# A minibinder for a CheW-like domain from Hahella

A methionine, set beside a leucine in a loop rich in proline and serine, marked the site on the target, a CheW-like domain-containing protein from Hahella.

Target sequence: MQEVTEVQLLRFSLDEQSYAIELDSIRKVLRTVAICPIPQAPHAICGVINVQGKLLPVVDLRQKFGLPPRPPHIEDRLIWASCTRLDLLLLVDSVDDVFCTTVSESIANGILPSPSAMLKGIASLPDGILLIHDVSALLNLNEQKELRDAMPDH

Starting minibinder, 91 residues: SEKEEESLEKMIKKLKEFIDKHIDDITLEIFKEYVEFAKDLLKPLNLSKKDKIKILRYFLYEWLDVYEEHGGDADEAKELIEKAVEDIEND

Modelled complex:
Amino acid sequence: MQEVTEVQLLRFSLDEQSYAIELDSIRKVLRTVAICPIPQAPHAICGVINVQGKLLPVVDLRQKFGLPPRPPHIEDRLIWASCTRLDLLLLVDSVDDVFCTTVSESIANGILPSPSAMLKGIASLPDGILLIHDVSALLNLNEQKELRDAMPDH
Amino acid sequence: SEKEEESLEKMIKKLKEFIDKHIDDITLEIFKEYVEFAKDLLKPLNLSKKDKIKILRYFLYEWLDVYEEHGGDADEAKELIEKAVEDIEND
């Protein structure tokens, strides 16, 4: 028990593969709407959407996870995720459920000191492996700077 | 399961040791060695092919980002990643 942490997770899919982020990072799940492109944005940024008067950048998780690219689809969903000083919309194929599970603390930390993506943990579930991602690490510092420089005036 | 988690922890630890050893000097040859190392560690695990491929892509694309930051050619490295994925799929 001391070596495991109980976490609440939102499970989502990309190309029929399951992934997760911590529920505490999530504000809302939205239907996909038209995404306004931003010239000069980092490659992993699809564009922006106005949500309740706030312009939020849309992250293409397929780019970040090394999956084959595809254009946004009307059946896709947007996960509004918030971490320290950064609000993002995450473009995913579907949002599947919310559940609790345990994750080993030895796995719960990032494996690689890379600024590109940090795995929060891995859970072994009866139906397969679940990668749990750290929203705060989805954009590295360079991507965050490029995004700030490319964003329209707020 | 607990056994699957333990095997995965051992694999992760070995990958981290490799990364720590080479993080400051990443050539294409070192990239290729990591790809083969990750593939070899993952193949014998008691996981579905789908799960093995998901894990392999995560670790190899994570390493790819580091390789690119050191001036590496992403197109050549991506080809190595996808060949390793094919090897798992055909296994």

All structures and binding outcomes were computed, and none was measured. Below, mutated residues belong to the binder and their contact partners to the target. The starting design served as the first lead.

## Mutant 1

Glu9 to Tyr, Lys16 to Met, Asp51 to Ser and Phe59 to Gln altered helices 1 and 3. Glu9 had hydrogen-bonded to Ser104 and Ser106, and Asp51 to the Ile129 backbone. Phe59 had rested on Ile111, which Lys16 grazed.

With these mutations, predicted binding weakened. No reliable pose emerged to explain why.

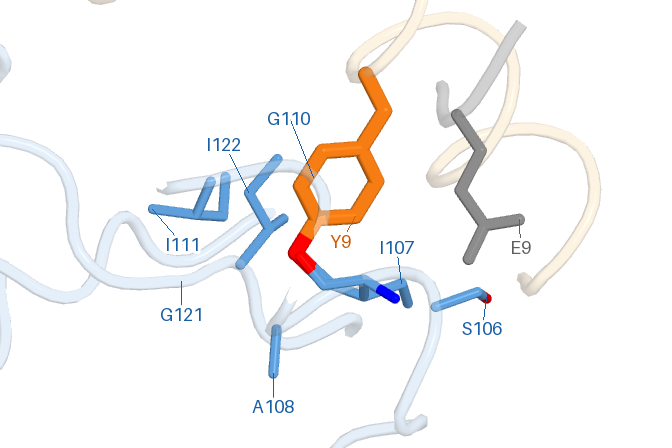
Glu9 to Tyr near target Ser106 and Ile107, with the old side chain gray, the new one orange and target residues blue. Only one of the repeated predictions is pictured each time, with dashes for its possible hydrogen bonds; the text counts only contacts that most of the models share.

## Mutant 2

Glu5 to Ile changed a neighbour of Ser124. Lys54 to Glu reversed a helix 3 charge that had lain against Gln17, Tyr19 and Leu131 and bonded to the Ser18 and Ile129 backbones.

Affinity was estimated to be close to that of the current lead, which was retained. Ile5 added Ile122, while Glu54 kept only Leu131, so a gain may have offset a loss.

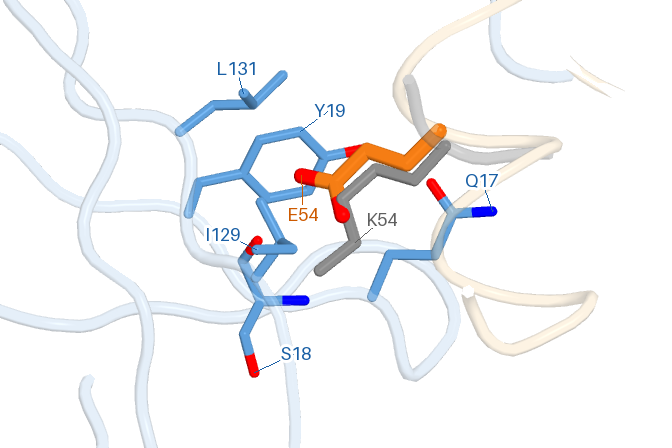
Lys54 to Glu among target Gln17, Tyr19 and Leu131.

## Mutant 3

Leu8 to Phe, Glu9 to Ala and Ile19 to Ala reshaped helix 1. Leu8 had touched Ile122, Glu9 had bonded to Ser104 and Ser106, and Ile19 had met Leu112.

The interaction was predicted to be essentially unaffected, and the lead stood. Phe8 also reached Ile107, Ala19 met Pro113, and Ala9 had no lasting partner, suggesting that Glu9's hydrogen bonds were dispensable.

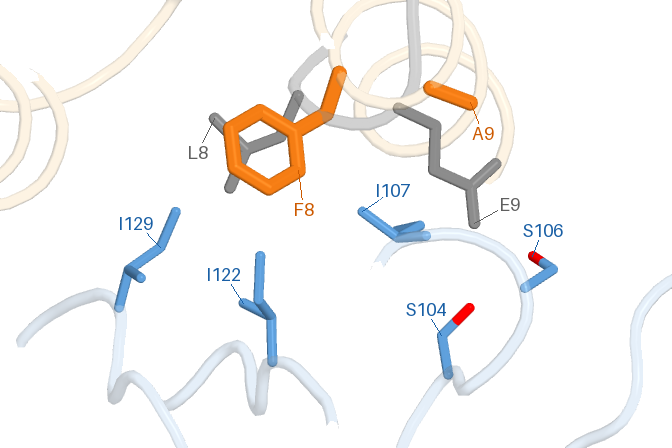
Glu9 to Ala and Leu8 to Phe near target Ser106, Ile107 and Ile122.

## Mutant 4

Glu9 to Asn removed the charge beside the same serines, and Ile12 to Leu moved the branch of a helix 1 side chain resting on Ile111.

The target was expected to be held more tightly, and this mutant became the current lead. Asn9 only brushed the surface, while Leu12 met Pro113 and Ile122. Binder Lys16 gained Pro113, and binder Tyr58 bonded to His133. Better seating of helix 1 was a plausible cause, though neither mutation was tested alone.

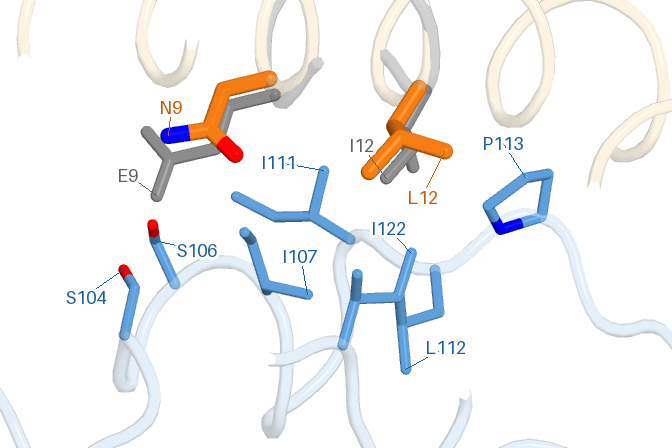
Glu9 to Asn and Ile12 to Leu near target Ser106, Ile111, Pro113 and Ile122.

## Mutant 5

Leu15 to Lys, Tyr34 to Phe and Glu62 to Asp spanned all three helices. Leu15 had leaned on Pro113, which Tyr34 skimmed, and Glu62 had hydrogen-bonded to Ser114, Ser116 and Ala117.

The computed affinity trailed far behind that of the current lead, and the binder could not be placed with confidence. Putting a charge into the nonpolar contact at position 15 was one likely cost.

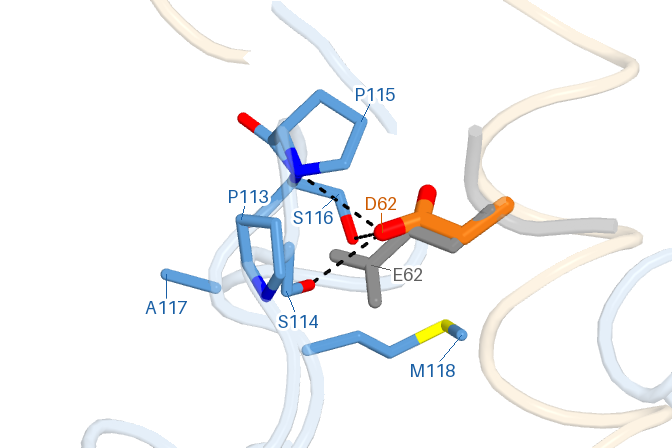
Glu62 to Asp beside the target loop from Pro113 to Met118.

## Mutant 6

Lys54 to Val and Asp65 to Asn neutralised two helix 3 positions. Lys54 had bonded to the Ser18 and Ile129 backbones, whereas Asp65 had scarcely reached Lys64.

With this pair, modelled binding weakened. Asn65 remained peripheral, and Val54 only grazed Gln17 and Leu131. In this pose, valine was probably too short to replace lysine.

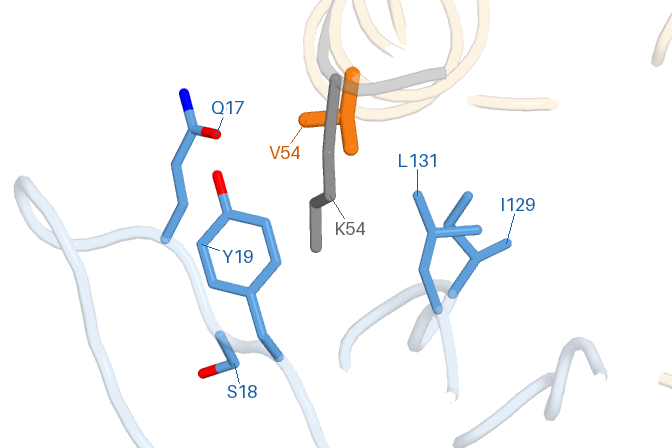
Lys54 to Val near target Ser18, Ile129 and Leu131.

## Mutant 7

Lys54 to Ile, Tyr58 to His and Phe59 to Tyr changed the middle of helix 3. Lys54 had supplied those backbone bonds, Tyr58 had nestled among Phe65, Met118, Leu119, Leu131 and His133, and Phe59 had touched Pro113 and Leu119.

Affinity was estimated to be lower than the current lead's. The binder shifted, with Ile54 against Gln17, His58 bonded to Tyr19 and Tyr59 to the Pro113 backbone. These contacts apparently did not repay the lost bonds to the target backbone.

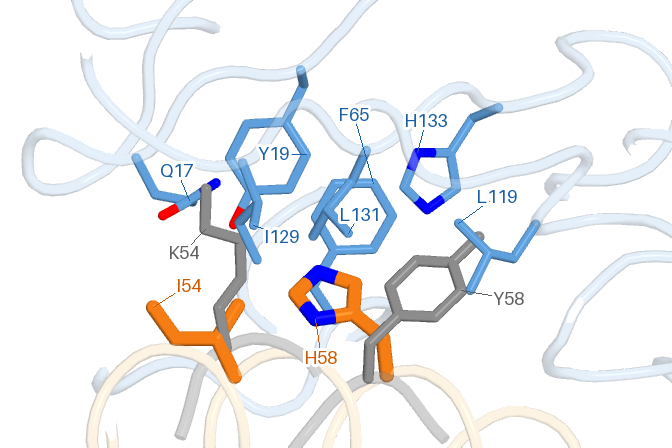
Tyr58 to His and Lys54 to Ile among target Gln17, Tyr19, Phe65 and Leu131.

## Mutant 8

Arg57 to Gln, Asp65 to Gly and Glu69 to Thr removed charges along helix 3. Arg57 had bonded to the Gly66 backbone and Glu69 to Asn140, while Asp65 had brushed Lys64.

The interaction was predicted to be disfavoured. Gln57 made only glancing contact, and the other two made none that lasted. Lost hydrogen bonds and a helix loosened by glycine may both have contributed.

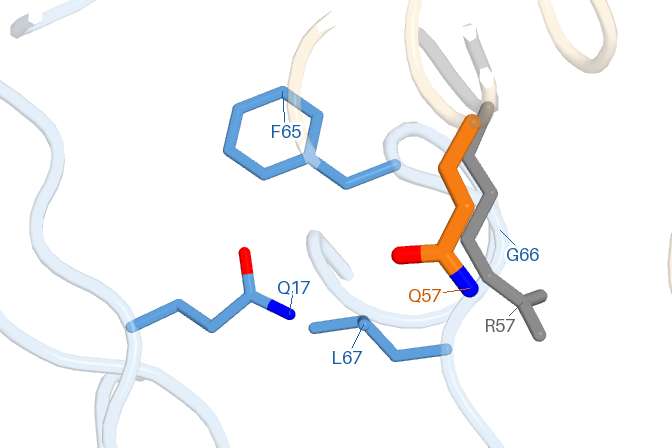
Arg57 to Gln beside target Gln17, Phe65 and Gly66.

## Mutant 9

Glu4 to Leu and Glu5 to Gln, early in helix 1, accompanied Ile55 to Leu and Asp65 to Asn. Glu4 had lacked a steady partner, Glu5 had grazed Ser104, Ile55 had rested on Ile129, and Asp65 had skimmed Lys64.

The target was expected to be held far more tightly, and all four mutations were carried forward. Leu4 lay against Ser124, and Gln5 bonded to the Ile122 and Ser124 backbones. Leu55 kept Ile129, while Asn65 had no steady contact. An amide can both donate and accept hydrogen bonds, which plausibly suited Gln5 to this strand, although its contribution was not isolated.

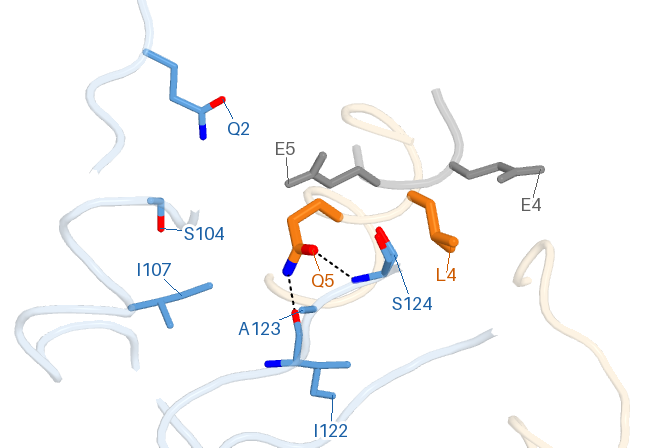
Glu5 to Gln and Glu4 to Leu along target Ile122, Ala123 and Ser124.

## Mutant 10

Lys16 to Asn and Lys54 to Val shortened two lysines. The first had touched Pro113 and Ser114, and the second Gln17, Ser18, Tyr19 and Leu131.

The computed affinity fell short of the current lead's. Asn16 retained only Pro113 and Val54 only Gln17, so lost reach was a likely cause.

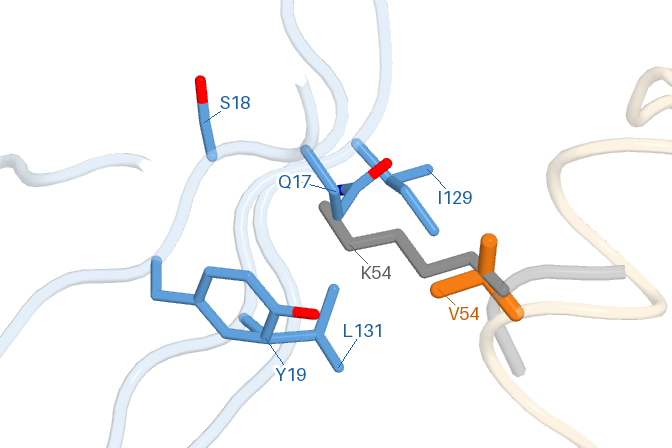
Lys54 to Val facing target Gln17, Ser18 and Tyr19.

## Mutant 11

Lys16 to Glu reversed the charge beside Pro113 and Ser114, and Asp51 to Glu lengthened a helix 3 residue bonded to the Ile129 backbone.

With both, predicted binding weakened sharply. Glu16 moved to Leu112, Glu51 touched Ile129 without the hydrogen bond, and binder Leu12 and Leu15 lost Pro115. Either mutation could have disturbed the fit.

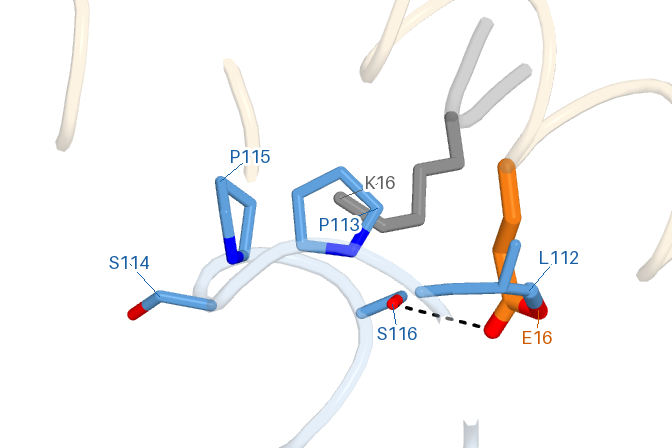
Lys16 to Glu beside target Leu112, Pro113 and Ser114.

## Mutant 12

Leu8 to Val, Lys16 to His, Leu47 to Trp and Phe59 to Trp redistributed bulk. Leu8 had met Ile122, Lys16 had lain along Pro113 and Ser114, loop residue Leu47 had grazed Ile129, and Phe59 had touched Pro115 and Leu119.

Affinity was estimated to be far below the current lead's. Val8 disengaged, His16 kept Pro113, Trp47 met Ile129, and Trp59 engaged Leu112 and Pro113. The pose shifted, perhaps to accommodate the tryptophans, and binder Gln5 lost its backbone bonds.

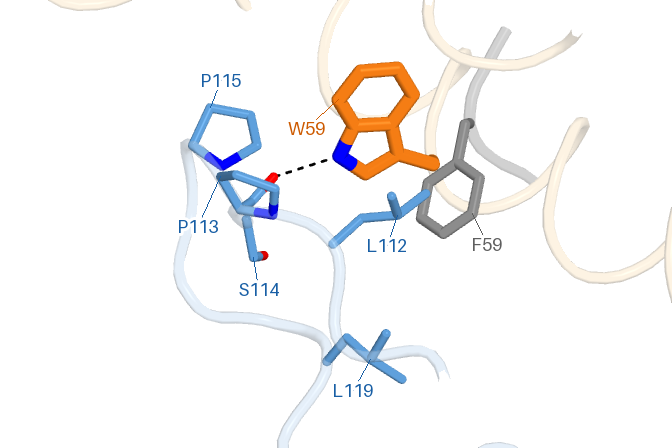
Phe59 to Trp among target Leu112, Pro113, Pro115 and Leu119.

## Mutant 13

Asp51 to Tyr, Lys54 to Val and Tyr58 to Thr remodelled one face of helix 3. Asp51 had bonded to the Ile129 backbone, Lys54 to the Ser18 backbone, and Tyr58 to His133 amid nonpolar neighbours.

The interaction was predicted to be favoured, making this the current lead. In a shifted pose, Tyr51 covered Gly128 and Ile129 and bonded to the Asp127 backbone, Val54 touched Gln17, and Thr58 met Leu119. Binder Leu12 gained Ile111. Val54 had appeared in two poorer mutants, so its acceptability probably depended on the accompanying changes.

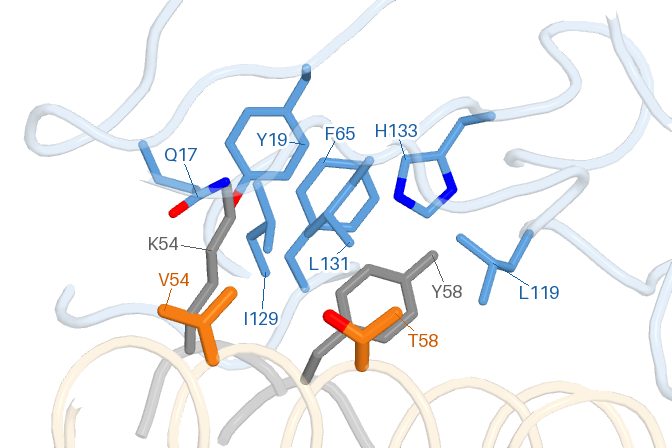
Tyr58 to Thr and Lys54 to Val near target Gln17, Leu119, Leu131 and His133.

## Mutant 14

Glu17 to Ala, Ile19 to Ala and Glu62 to Asp trimmed three side chains. Glu17 had made no steady contact, Ile19 had touched Leu112, and Glu62 had bonded to the Met118 and Leu119 backbones.

The target was expected to be held more tightly, and the mutations were kept. Ala17 stayed clear, Ala19 met Ile111 and Leu112, and Asp62 preserved the backbone bonds. Binder Thr58 gained Leu131, Phe59 gained Ile111, and Asn65 bonded to the Ala137 backbone. Shorter side chains may have allowed a closer approach.

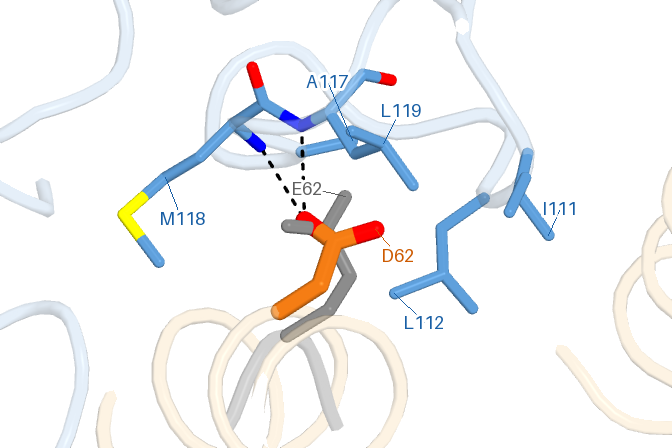
Glu62 to Asp beside target Ala117, Met118 and Leu119.

## Mutant 15

Gln5 to Thr, Leu8 to Asn, Leu15 to Lys and Tyr61 to Phe came together. Gln5 had bonded to Ile122 and Ser124, which Leu8 brushed. Leu15 had rested on Ile111, and Tyr61 on Phe65 and Gly66.

The computed affinity trailed the current lead's by a wide margin, with no dependable pose. Mutant 5 had shared both Lys15 and this outcome, casting suspicion on that charge without isolating it.

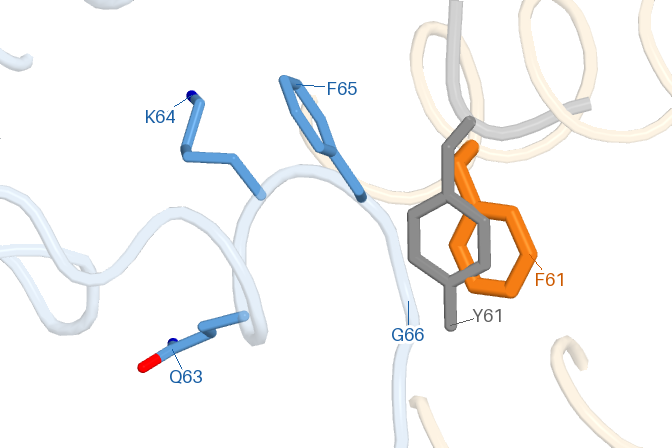
Tyr61 to Phe near target Phe65 and Gly66.

## Mutant 16

Leu4 to Ser, Tyr61 to Gly and Glu69 to Leu altered both ends of the interface. Leu4 had touched Ser124, Tyr61 had covered Phe65 and Gly66, and Glu69 had bonded to Ser116 and the Leu141 backbone.

With these mutations, modelled binding weakened greatly. Gly61 lost contact, and Ser4 and Leu69 barely reached the target. Losses of packing and hydrogen bonding probably compounded each other.

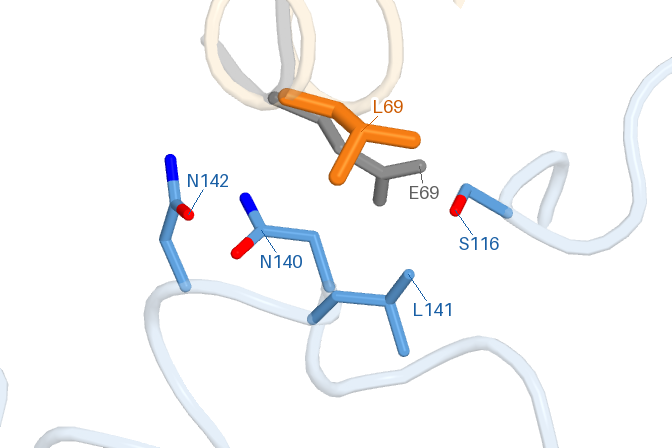
Glu69 to Leu near target Ser116, Asn140 and Leu141.

## Mutant 17

Leu12 to Phe, Lys16 to Glu and Ala19 to Gly, all bordering Ile111, were combined with Tyr61 to Phe beside Phe65 and Gly66. Lys16 had also bonded to the Gly110 backbone.

Affinity was estimated to be far lower than the current lead's. Phe61 kept its partners, but Phe12 moved to Leu119, Lys120 and Gly121, Glu16 only grazed Leu112, and Gly19 disengaged. The damage therefore seemed to lie in helix 1.

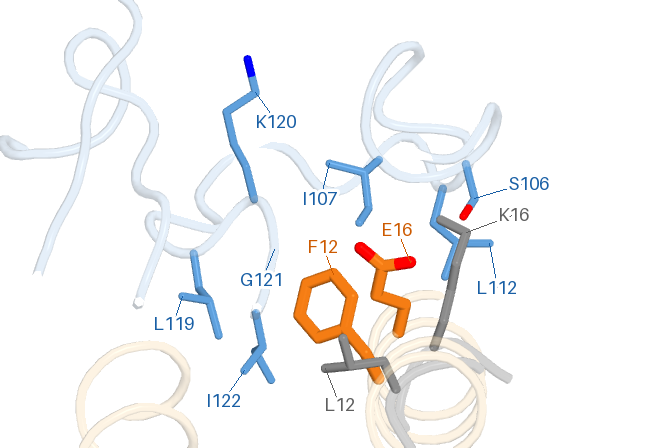
Leu12 to Phe and Lys16 to Glu near target Ile107, Leu112, Leu119 and Ile122.

## Mutant 18

Ala19 to Ser, Asp62 to Asn and Glu69 to Ile changed polarity along the target's loops. Ala19 had touched Ile111 and Leu112, Asp62 had bonded to Met118 and Leu119, and Glu69 to Ser116 and Leu141.

The interaction was predicted to be disfavoured. Ser19 gained a bond to the Ile111 backbone, but Asn62 lost the Leu119 bond and Ile69 merely touched Asn140. Carboxylates probably suited these loops better.

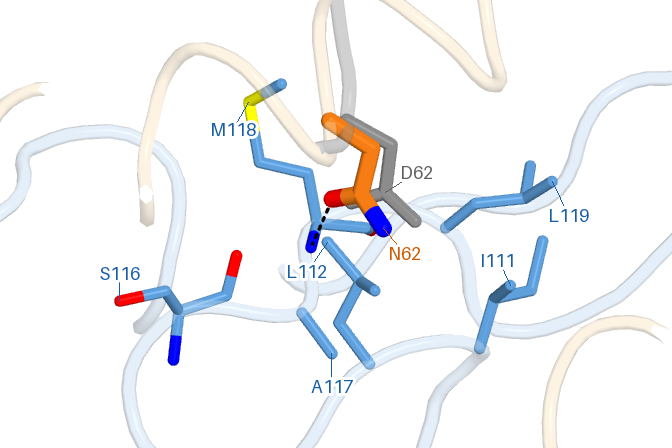
Asp62 to Asn beside target Leu112, Met118 and Leu119.

## What the target wanted from a binder

Mutant 14 was the best design, with a confidently modelled interface and predicted binding far better than at the start. It combined the mutations of mutants 4, 9, 13 and 14.

Final sequence: SEKLQESLNKMLKKLKAFADKHIDDITLEIFKEYVEFAKDLLKPLNLSKKYKIVLLRTFLYDWLNVYEEHGGDADEAKELIEKAVEDIEND

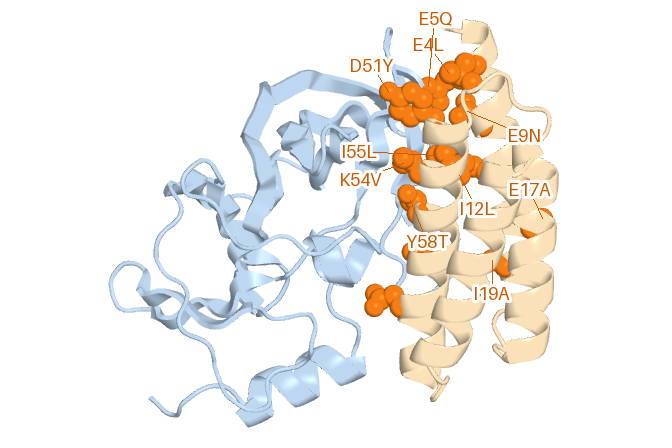
The final complex, with the target pale blue, the binder pale orange and side chains that differ from the start as orange spheres.

On binder helix 1, the predictions favoured Leu4 and the amide of Gln5 along the target strand from Ile122 to Ser124. They also favoured aliphatic Leu12 and Leu15 and a small Ala19 around target Ile111, with Lys16 reaching the Gly110 backbone.

On helix 3, they favoured Tyr51 over target Gly128 and Ile129, together with compact Val54 and Thr58. Nonpolar Leu55 and Phe59 met target Ile122, and an aromatic ring at 61 covered target Phe65. Polar Asp62, Asn65 and Glu69 bonded to the methionine's loop and the segment around target Asn140.

The predictions disfavoured combinations that put a charge at binder position 15, replaced Lys16, enlarged residues 12 or 59, introduced glycine into the helices or removed the carboxylate at 69. Because every mutant carried several mutations, these preferences applied to combinations, and some appeared to depend on the pose.